Interviewer: The target is the putative FBD-associated F-box protein At1g05080 isoform X2, from Camelineae, and the site spans helices, loops and a short strand.

The target sequence is: MITIGAGQKTAMVEIAVVWCSTIKFSRLRQCRISPQESDWMEPTIILLENAPELKHLIVDYTCTKQPENLPLSWNQPSFVPGCLSSQLETFEWEAYGGREEEEHFLAYVLANSNFLKTATISLGSSFSLEEKQMMIEGLKDIPKVSTEAKLVFDI

The starting minibinder, 68 residues long, is: MKTFEETFAEYSEQEREAILARWEFYREKGGEPDISLESFYNLQQKDGGLNFNEGIRAMAYKLEKEAQ

Folding the sequences together gives this model.
């Protein structure tokens, strides 16, 4: 008998994967992700594969209760969705939490978004000023494929 | 200029089913039980796109109803 999170969190992720993989979001230009109950990263990658016109992606933790308790897993895809490489113009992360998986996802977006104009990162309110400064220093080192893209920090 | 009916018909069957599922969920859980499909659709377009989590919840709700 396997009891490790397989029941409840797996079910919501499975629903999200089915939804994102069975629908072509052919006219979608903006997607806001507001994590509440499940890991959002895998289904988001699948959505990106099915959203060829997506220009704006927002990750919004501002209303998430206890975000450190929501599971994340990052498995870097071997492919790049076409909307990242050819369409995405803005990326926003509201209340960035600094988890390793969060940094990996952000790095993936920055490394693959050839036409990105702006990436805006607001840091979670629970961090001290010193912690925010250290986080910003680390984030500035992340490579961007779009060298003219502006990386903006909202403290 | 296309009518709503013409625009809606241009979506794939899968996309139309997803829009209808979001509309039904919104009517039942979003506090506007009398909103028309067209008004719902126009509201979502004014927001500039997809609320990802609301879409997932709408799909979960649809699957739960189909299992009854």
């Amino acid at each position: 008998m396997i009891t490790i999170g397989a029941g409840q969190k797996t079910a919501m992720v499975e629903i999200a994967v089915v939804w994102c993989s069975t629908i072509k979001f052919s006219r979608l230009r903006q997607c806001r992700i507001s994590p509440q109950e499940s890991d959002w990263m895998e289904p988001t990658i699948i959505l990106l594969e099915n959203a060829p016109e997506l220009k704006h992606l927002i990750v919004d933790y501002t209303c998430t209760k206890q975000p450190e308790n929501l599971p994340l897993s990052w498995n870097q895809p071997s492919f790049v969705p076409g909307c990242l490489s050819s369409q995405l113009e803005t990326f926003e992360w509201e209340a960035y939490g600094g988890r390793e998986e969060e940094e990996h996802f952000l790095a993936y977006v920055l490394a693959n978004s050839n036409f990105l104009k702006t990436a805006t990162i607001s840091l979670g309110s629970s961090f001290s000023l010193e912690e925010k400064q250290m986080m910003i220093e680390g984030l500035k080192d992340i490579p961007k494929v779009s060298t003219e893209a502006k990386l903006v920090f909202d403290i | 200029m296309k009518t709503f009916e013409e625009t809606f018909a241009e979506y794939s069957e899968q996309e139309r089913e997803a829009i209808l599922a979001r509309w039904e969920f919104y009517r039942e859980k979003g506090g506007e039980p009398d909103i028309s499909l067209e008004s719902f659709y126009n509201l979502q377009q004014k927001d500039g796109g997809l609320n990802f989590n609301e879409g997932i919840r709408a799909m979960a709700y649809k699957l739960e109803k189909e299992a009854q």

What is the evidence?

Designer: Structures and binding outcomes alike are computed predictions, not measurements. Each round compares one swap with the parent, the best design so far. The starting design has no reliable predicted placement on the target.

Interviewer: Would A18S, in the binder's second helix, be expected to raise or lower binding?

Designer: Lower it, the prediction says. Serine adds a hydroxyl, but neither version docks convincingly, so there are no contacts to explain the loss.

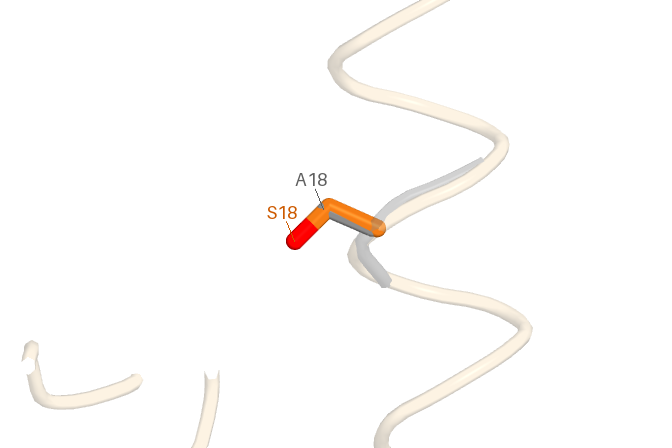
A18S, with the old side chain gray and the new one orange; target residues, blue in close-ups, are too distant to be drawn here. In every panel, a dashed line is a polar contact in that particular model; the text counts only contacts that most of the models share.

Interviewer: Tell me whether R57Y, in the fourth helix, gains or loses affinity.

Designer: It loses predicted affinity. An aromatic ring replaces a positive charge, and the placement stays too uncertain to say why that hurts.

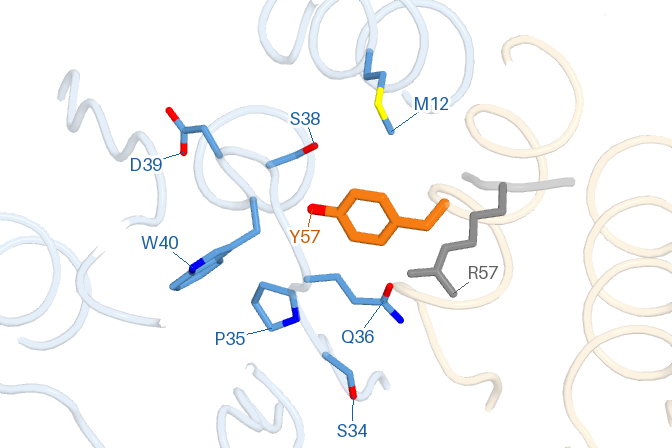
R57Y, with target residues including Met12, Ser34 and Trp40.

Interviewer: What's the likely effect of G55V, in the same helix?

Designer: A predicted loss. Valine adds branched bulk where there was no side chain, but again no dependable interface emerges. The starting design remains the parent.

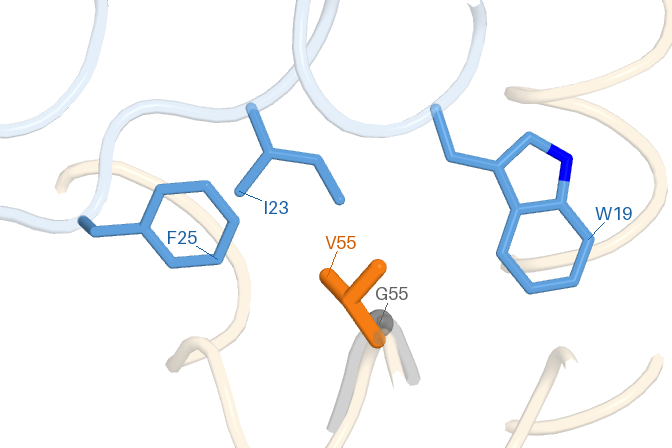
G55V, with target Trp19, Ile23 and Phe25.

Interviewer: Should M59Y, further along that helix, raise or lower binding?

Designer: Raise it, by a large predicted margin, and this becomes the parent. With Met59 the binder had no settled position. Now it has one, with its Tyr59 against target Ile15, Val18 and Trp19. A broad, rigid ring plausibly covers that hydrophobic helix face better than flexible methionine.

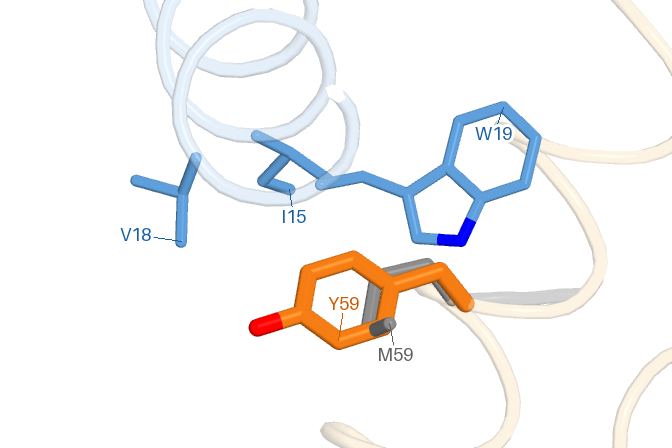
M59Y, with target Ile15, Val18 and Trp19.

Interviewer: Does N53M, early in the fourth helix, gain or lose affinity?

Designer: Neither; predicted affinity is about the same, so the parent stays. Binder Asn53 rests on target Ser34 and hydrogen-bonds to its backbone. Methionine gives up the bond but touches both Ser34 and target Trp40. Binder Glu15 and Ala60 also reach target Phe25 and Met12, respectively, so added packing may offset the lost bond.

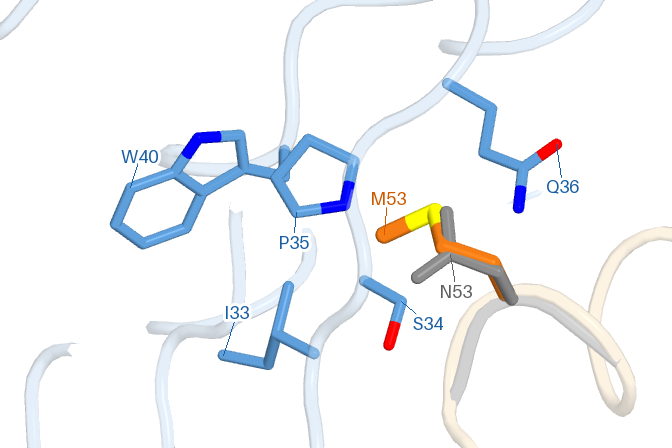
N53M, with target residues including Ser34 and Trp40.

Interviewer: What's the likely effect of I56M, one turn along?

Designer: No real change in modelled binding, and it isn't kept. Binder Ile56 lies against target Ala16 and Trp19; methionine keeps both and adds Met12. Elsewhere, binder Gly48 gains a backbone hydrogen bond with target Arg29, and binder Leu50 meets target Phe25, while binder Phe52 leaves target Thr44. A similarly sized hydrophobic side chain seems to serve equally well.

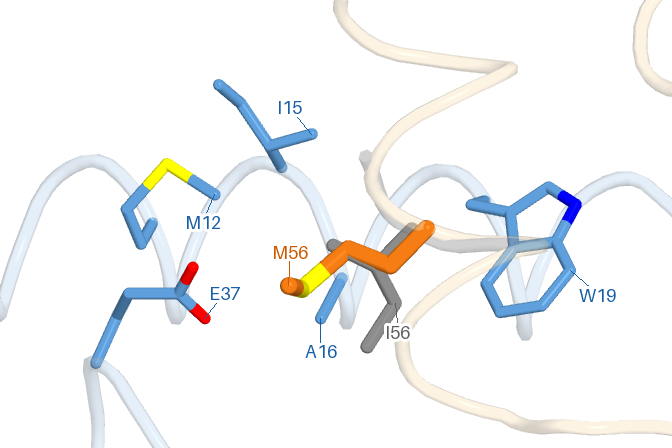
I56M, with target residues including Met12, Ala16 and Trp19.

Interviewer: Would F52L, at the start of that helix, raise or lower binding?

Designer: Raise it, as modelled, and the swap is carried forward. Binder Phe52 touches target Trp19, Cys20, Cys31, Ile33, Pro43, Thr44 and Leu47. Leucine keeps just Trp19 and Ile33, along with the backbone hydrogen bond to target Arg32. However, binder Ala18 now meets target Trp19, binder Leu50 meets target Phe25, and binder Asn51 hydrogen-bonds to target Ser34. The smaller side chain may let the surrounding interface settle closer.

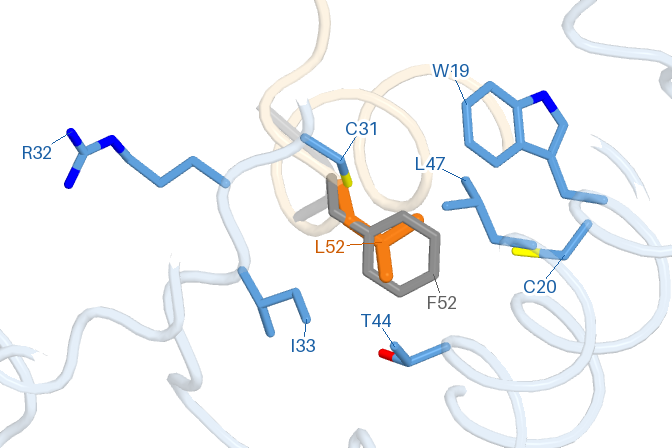
F52L, with target residues including Trp19, Arg32 and Ile33.

Interviewer: Tell me whether K29I, in the second helix, gains or loses affinity.

Designer: It loses a great deal of predicted affinity and is dropped. Binder Lys29 has no consistent target contact, yet with isoleucine the docking becomes unreliable. The contacts don't explain this.

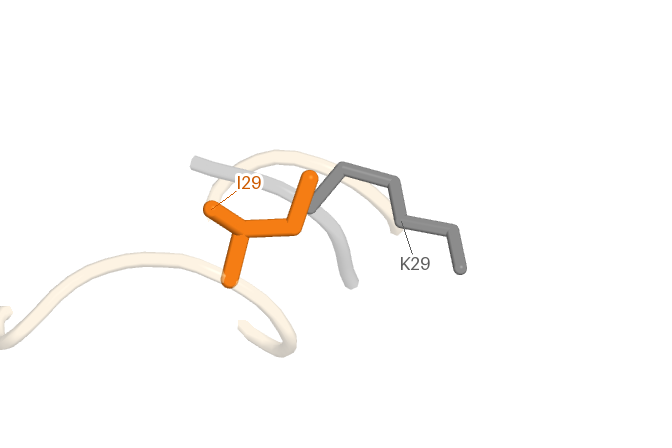
K29I, with no target residue near enough to draw.

Interviewer: What's the likely effect of Q44N, in the third helix?

Designer: No real change is predicted, so the parent stands. The amide side chain gets shorter, and neither version steadily touches the target.

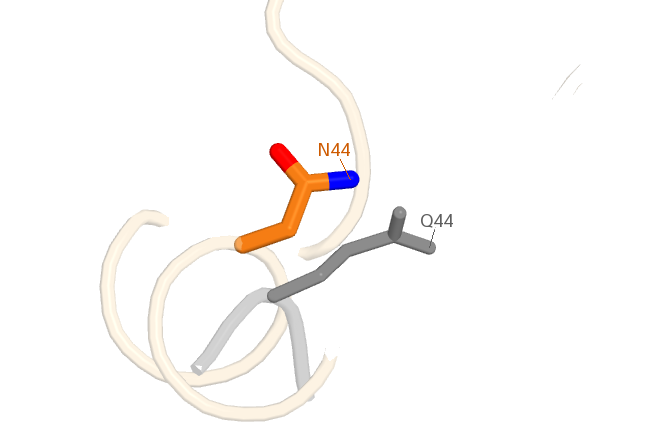
Q44N, with no target residue in drawing range.

Interviewer: Next door, would Q45I raise or lower binding?

Designer: Raise it greatly, by the prediction, making this the new parent. Neither glutamine nor isoleucine holds a target contact here, but binder Gly48 gains a backbone hydrogen bond with target Arg29. Isoleucine might help position the loop after the third helix. Still, that bond also appeared with I56M without a benefit, so it is an incomplete explanation.

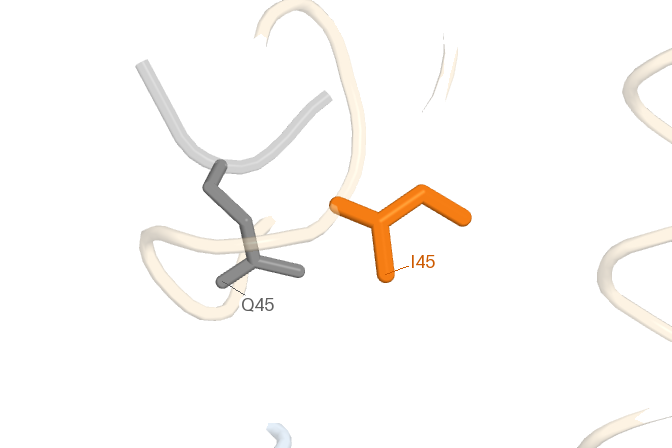
Q45I, with no target residue close enough to show.

Interviewer: Does G48M, in that loop, gain or lose affinity?

Designer: It loses modelled affinity, so glycine stays. Binder Gly48 makes backbone hydrogen bonds with target Arg29 and Gln30, and methionine retains only a bond to Gln30. Binder Asn51 also loses its bond to target Ser34. New contacts from binder Glu10, Gln14 and Glu15 to target Arg27, Ile23 and Phe25, respectively, don't compensate. Glycine's flexibility probably helps the backbones align.

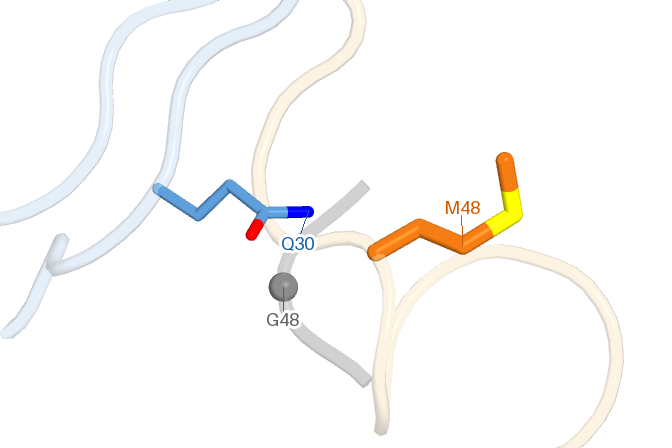
G48M, with target Gln30.

Interviewer: Back in the fourth helix, what's the likely effect of I56D?

Designer: A large predicted loss, and it is discarded. Binder Ile56 covers target Ala16 and Trp19, whereas the aspartate variant has no dependable placement. Burying a charge against that nonpolar patch would presumably be costly.

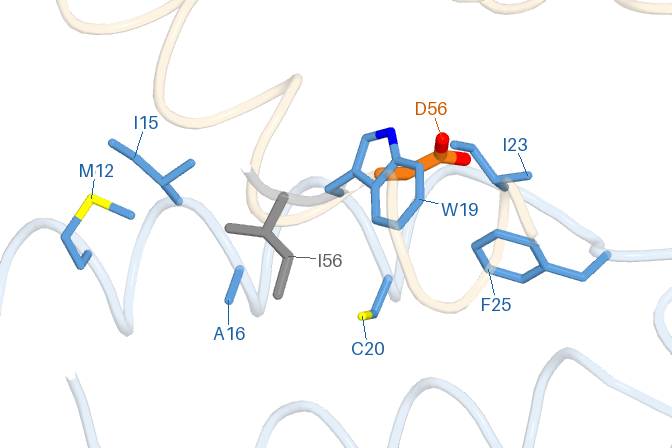
I56D, with target residues including Ala16 and Trp19.

Interviewer: Would Y11E, in the loop after the first helix, raise or lower binding?

Designer: Lower it sharply, the prediction says, so tyrosine stays. Binder Tyr11 lies against target Arg27. Glutamate keeps that contact and even adds a salt bridge, so the contacts alone don't account for the loss. Perhaps the ring stacks well with arginine or supports the binder's own fold.

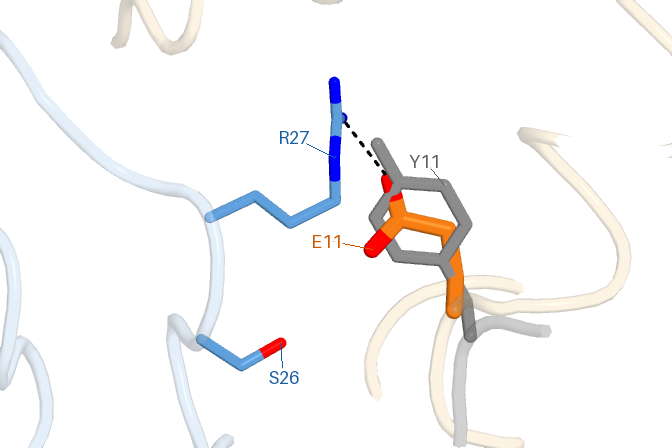
Y11E, with target Ser26 and Arg27.

Interviewer: Tell me whether G49D, in the binder's strand, gains or loses affinity.

Designer: Neither; computed affinity hardly moves, and the parent is retained. Glycine and aspartate both only graze target Leu28 and Gln30, though binder Glu15 picks up target Phe25. There seems to be room for the charge, but little for it to do.

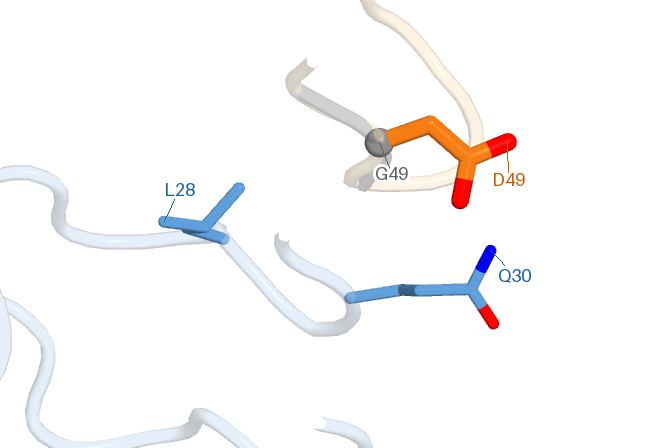
G49D, with target Leu28 and Gln30.

Interviewer: What's the likely effect of N53D?

Designer: Essentially no predicted change, so asparagine stays. Aspartate has a similar shape and preserves both the packing against target Ser34 and the hydrogen bond to its backbone. With methionine also neutral, this binder position looks tolerant.

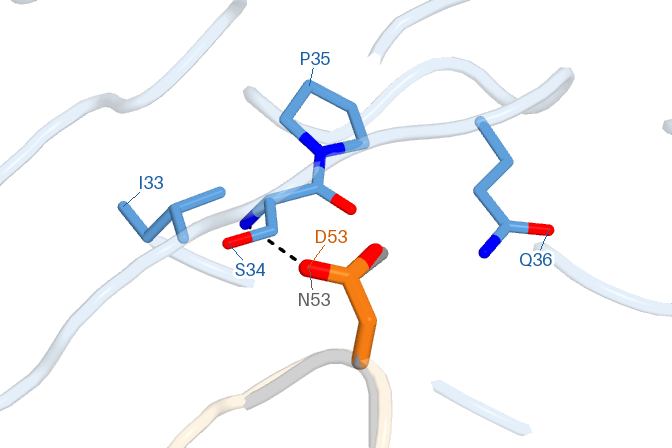
N53D, with target Ile33, Ser34, Pro35 and Gln36.

Interviewer: Would I56Y be expected to raise or lower binding?

Designer: Lower it, with a large predicted loss, and isoleucine stays. Its fit against target Ala16 and Trp19 gives way to uncertain docking. Since methionine is tolerated while aspartate and tyrosine are not, I infer that this spot suits a nonpolar side chain of moderate size.

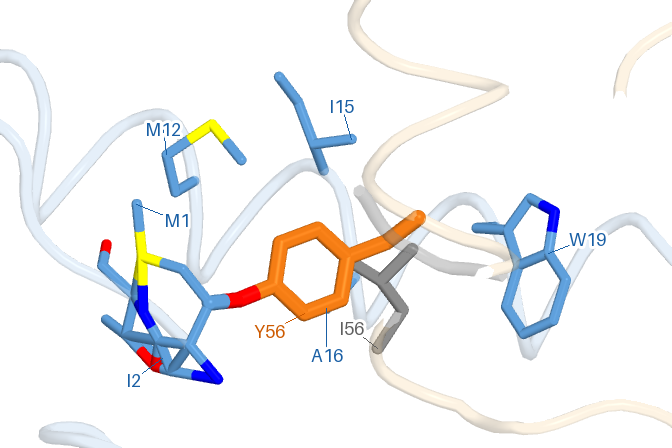
I56Y, with target residues including Met12, Ala16 and Trp19.

Interviewer: Does E15V, in the second helix, gain or lose affinity?

Designer: It loses heavily in predicted affinity and isn't kept. Binder Glu15 leans on target Lys24 and hydrogen-bonds to both the backbone and side chain of target Ser26. Valine's side chain can make neither bond, which may be why the variant has no reliable placement.

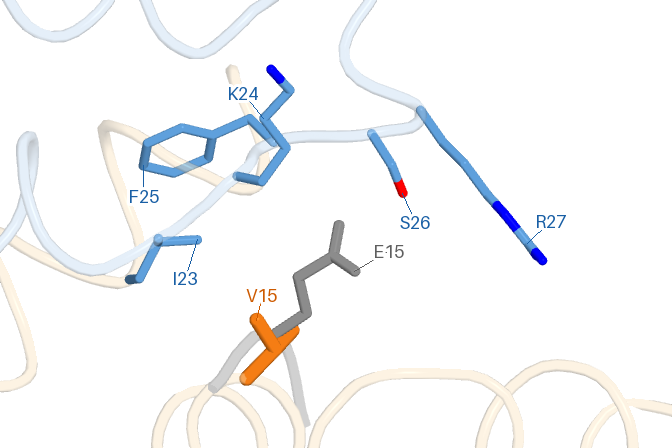
E15V, with target residues including Lys24 and Ser26.

Interviewer: Which design comes out best overall?

Designer: The one carrying M59Y, F52L and Q45I. It has a confidently modelled interface and is predicted to bind far better than the start.

Its sequence is: MKTFEETFAEYSEQEREAILARWEFYREKGGEPDISLESFYNLQIKDGGLNLNEGIRAYAYKLEKEAQ

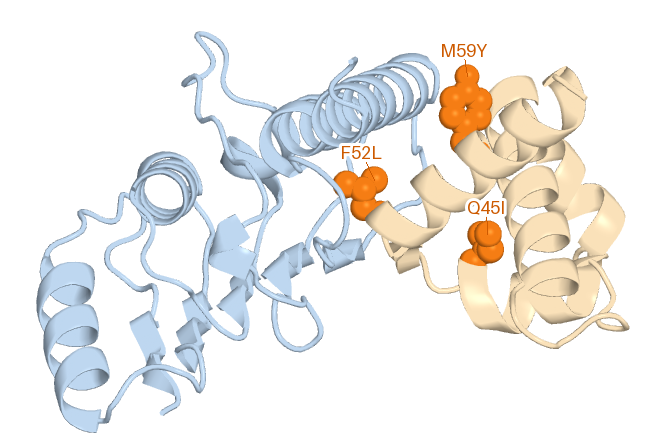
The whole final complex, with the target pale blue, the binder pale orange and side chains that differ from the start as orange spheres.

Interviewer: So what does this target want from a binder?

Designer: The predictions favor hydrophobic cover around target Trp19, supplied by binder Ala18, Leu50, Leu52, Ile56 and Tyr59. Size matters by position: tyrosine over methionine at 59, leucine over phenylalanine at 52, and isoleucine or methionine at 56.

They also favor backbone pairing, from binder Gly48, Leu50 and Leu52 to target Arg29, Gln30 and Arg32. Along the target's loop, binder Glu15 offers hydrogen bonds to Ser26, and binder Tyr11 offers a ring to Arg27. Binder Glu10 and Arg57 form salt bridges with target Arg27 and Glu37, respectively, though no round isolates those bridges. Without touching the target steadily, binder Ile45 and Lys29 are favored too, while positions 44, 49 and 53 tolerate the swaps tried.

On the binder, the predictions argue against a negative charge or bulky ring at 56, and against giving up the glycine at 48, the ring at 11 or the hydrogen-bonding side chain at 15.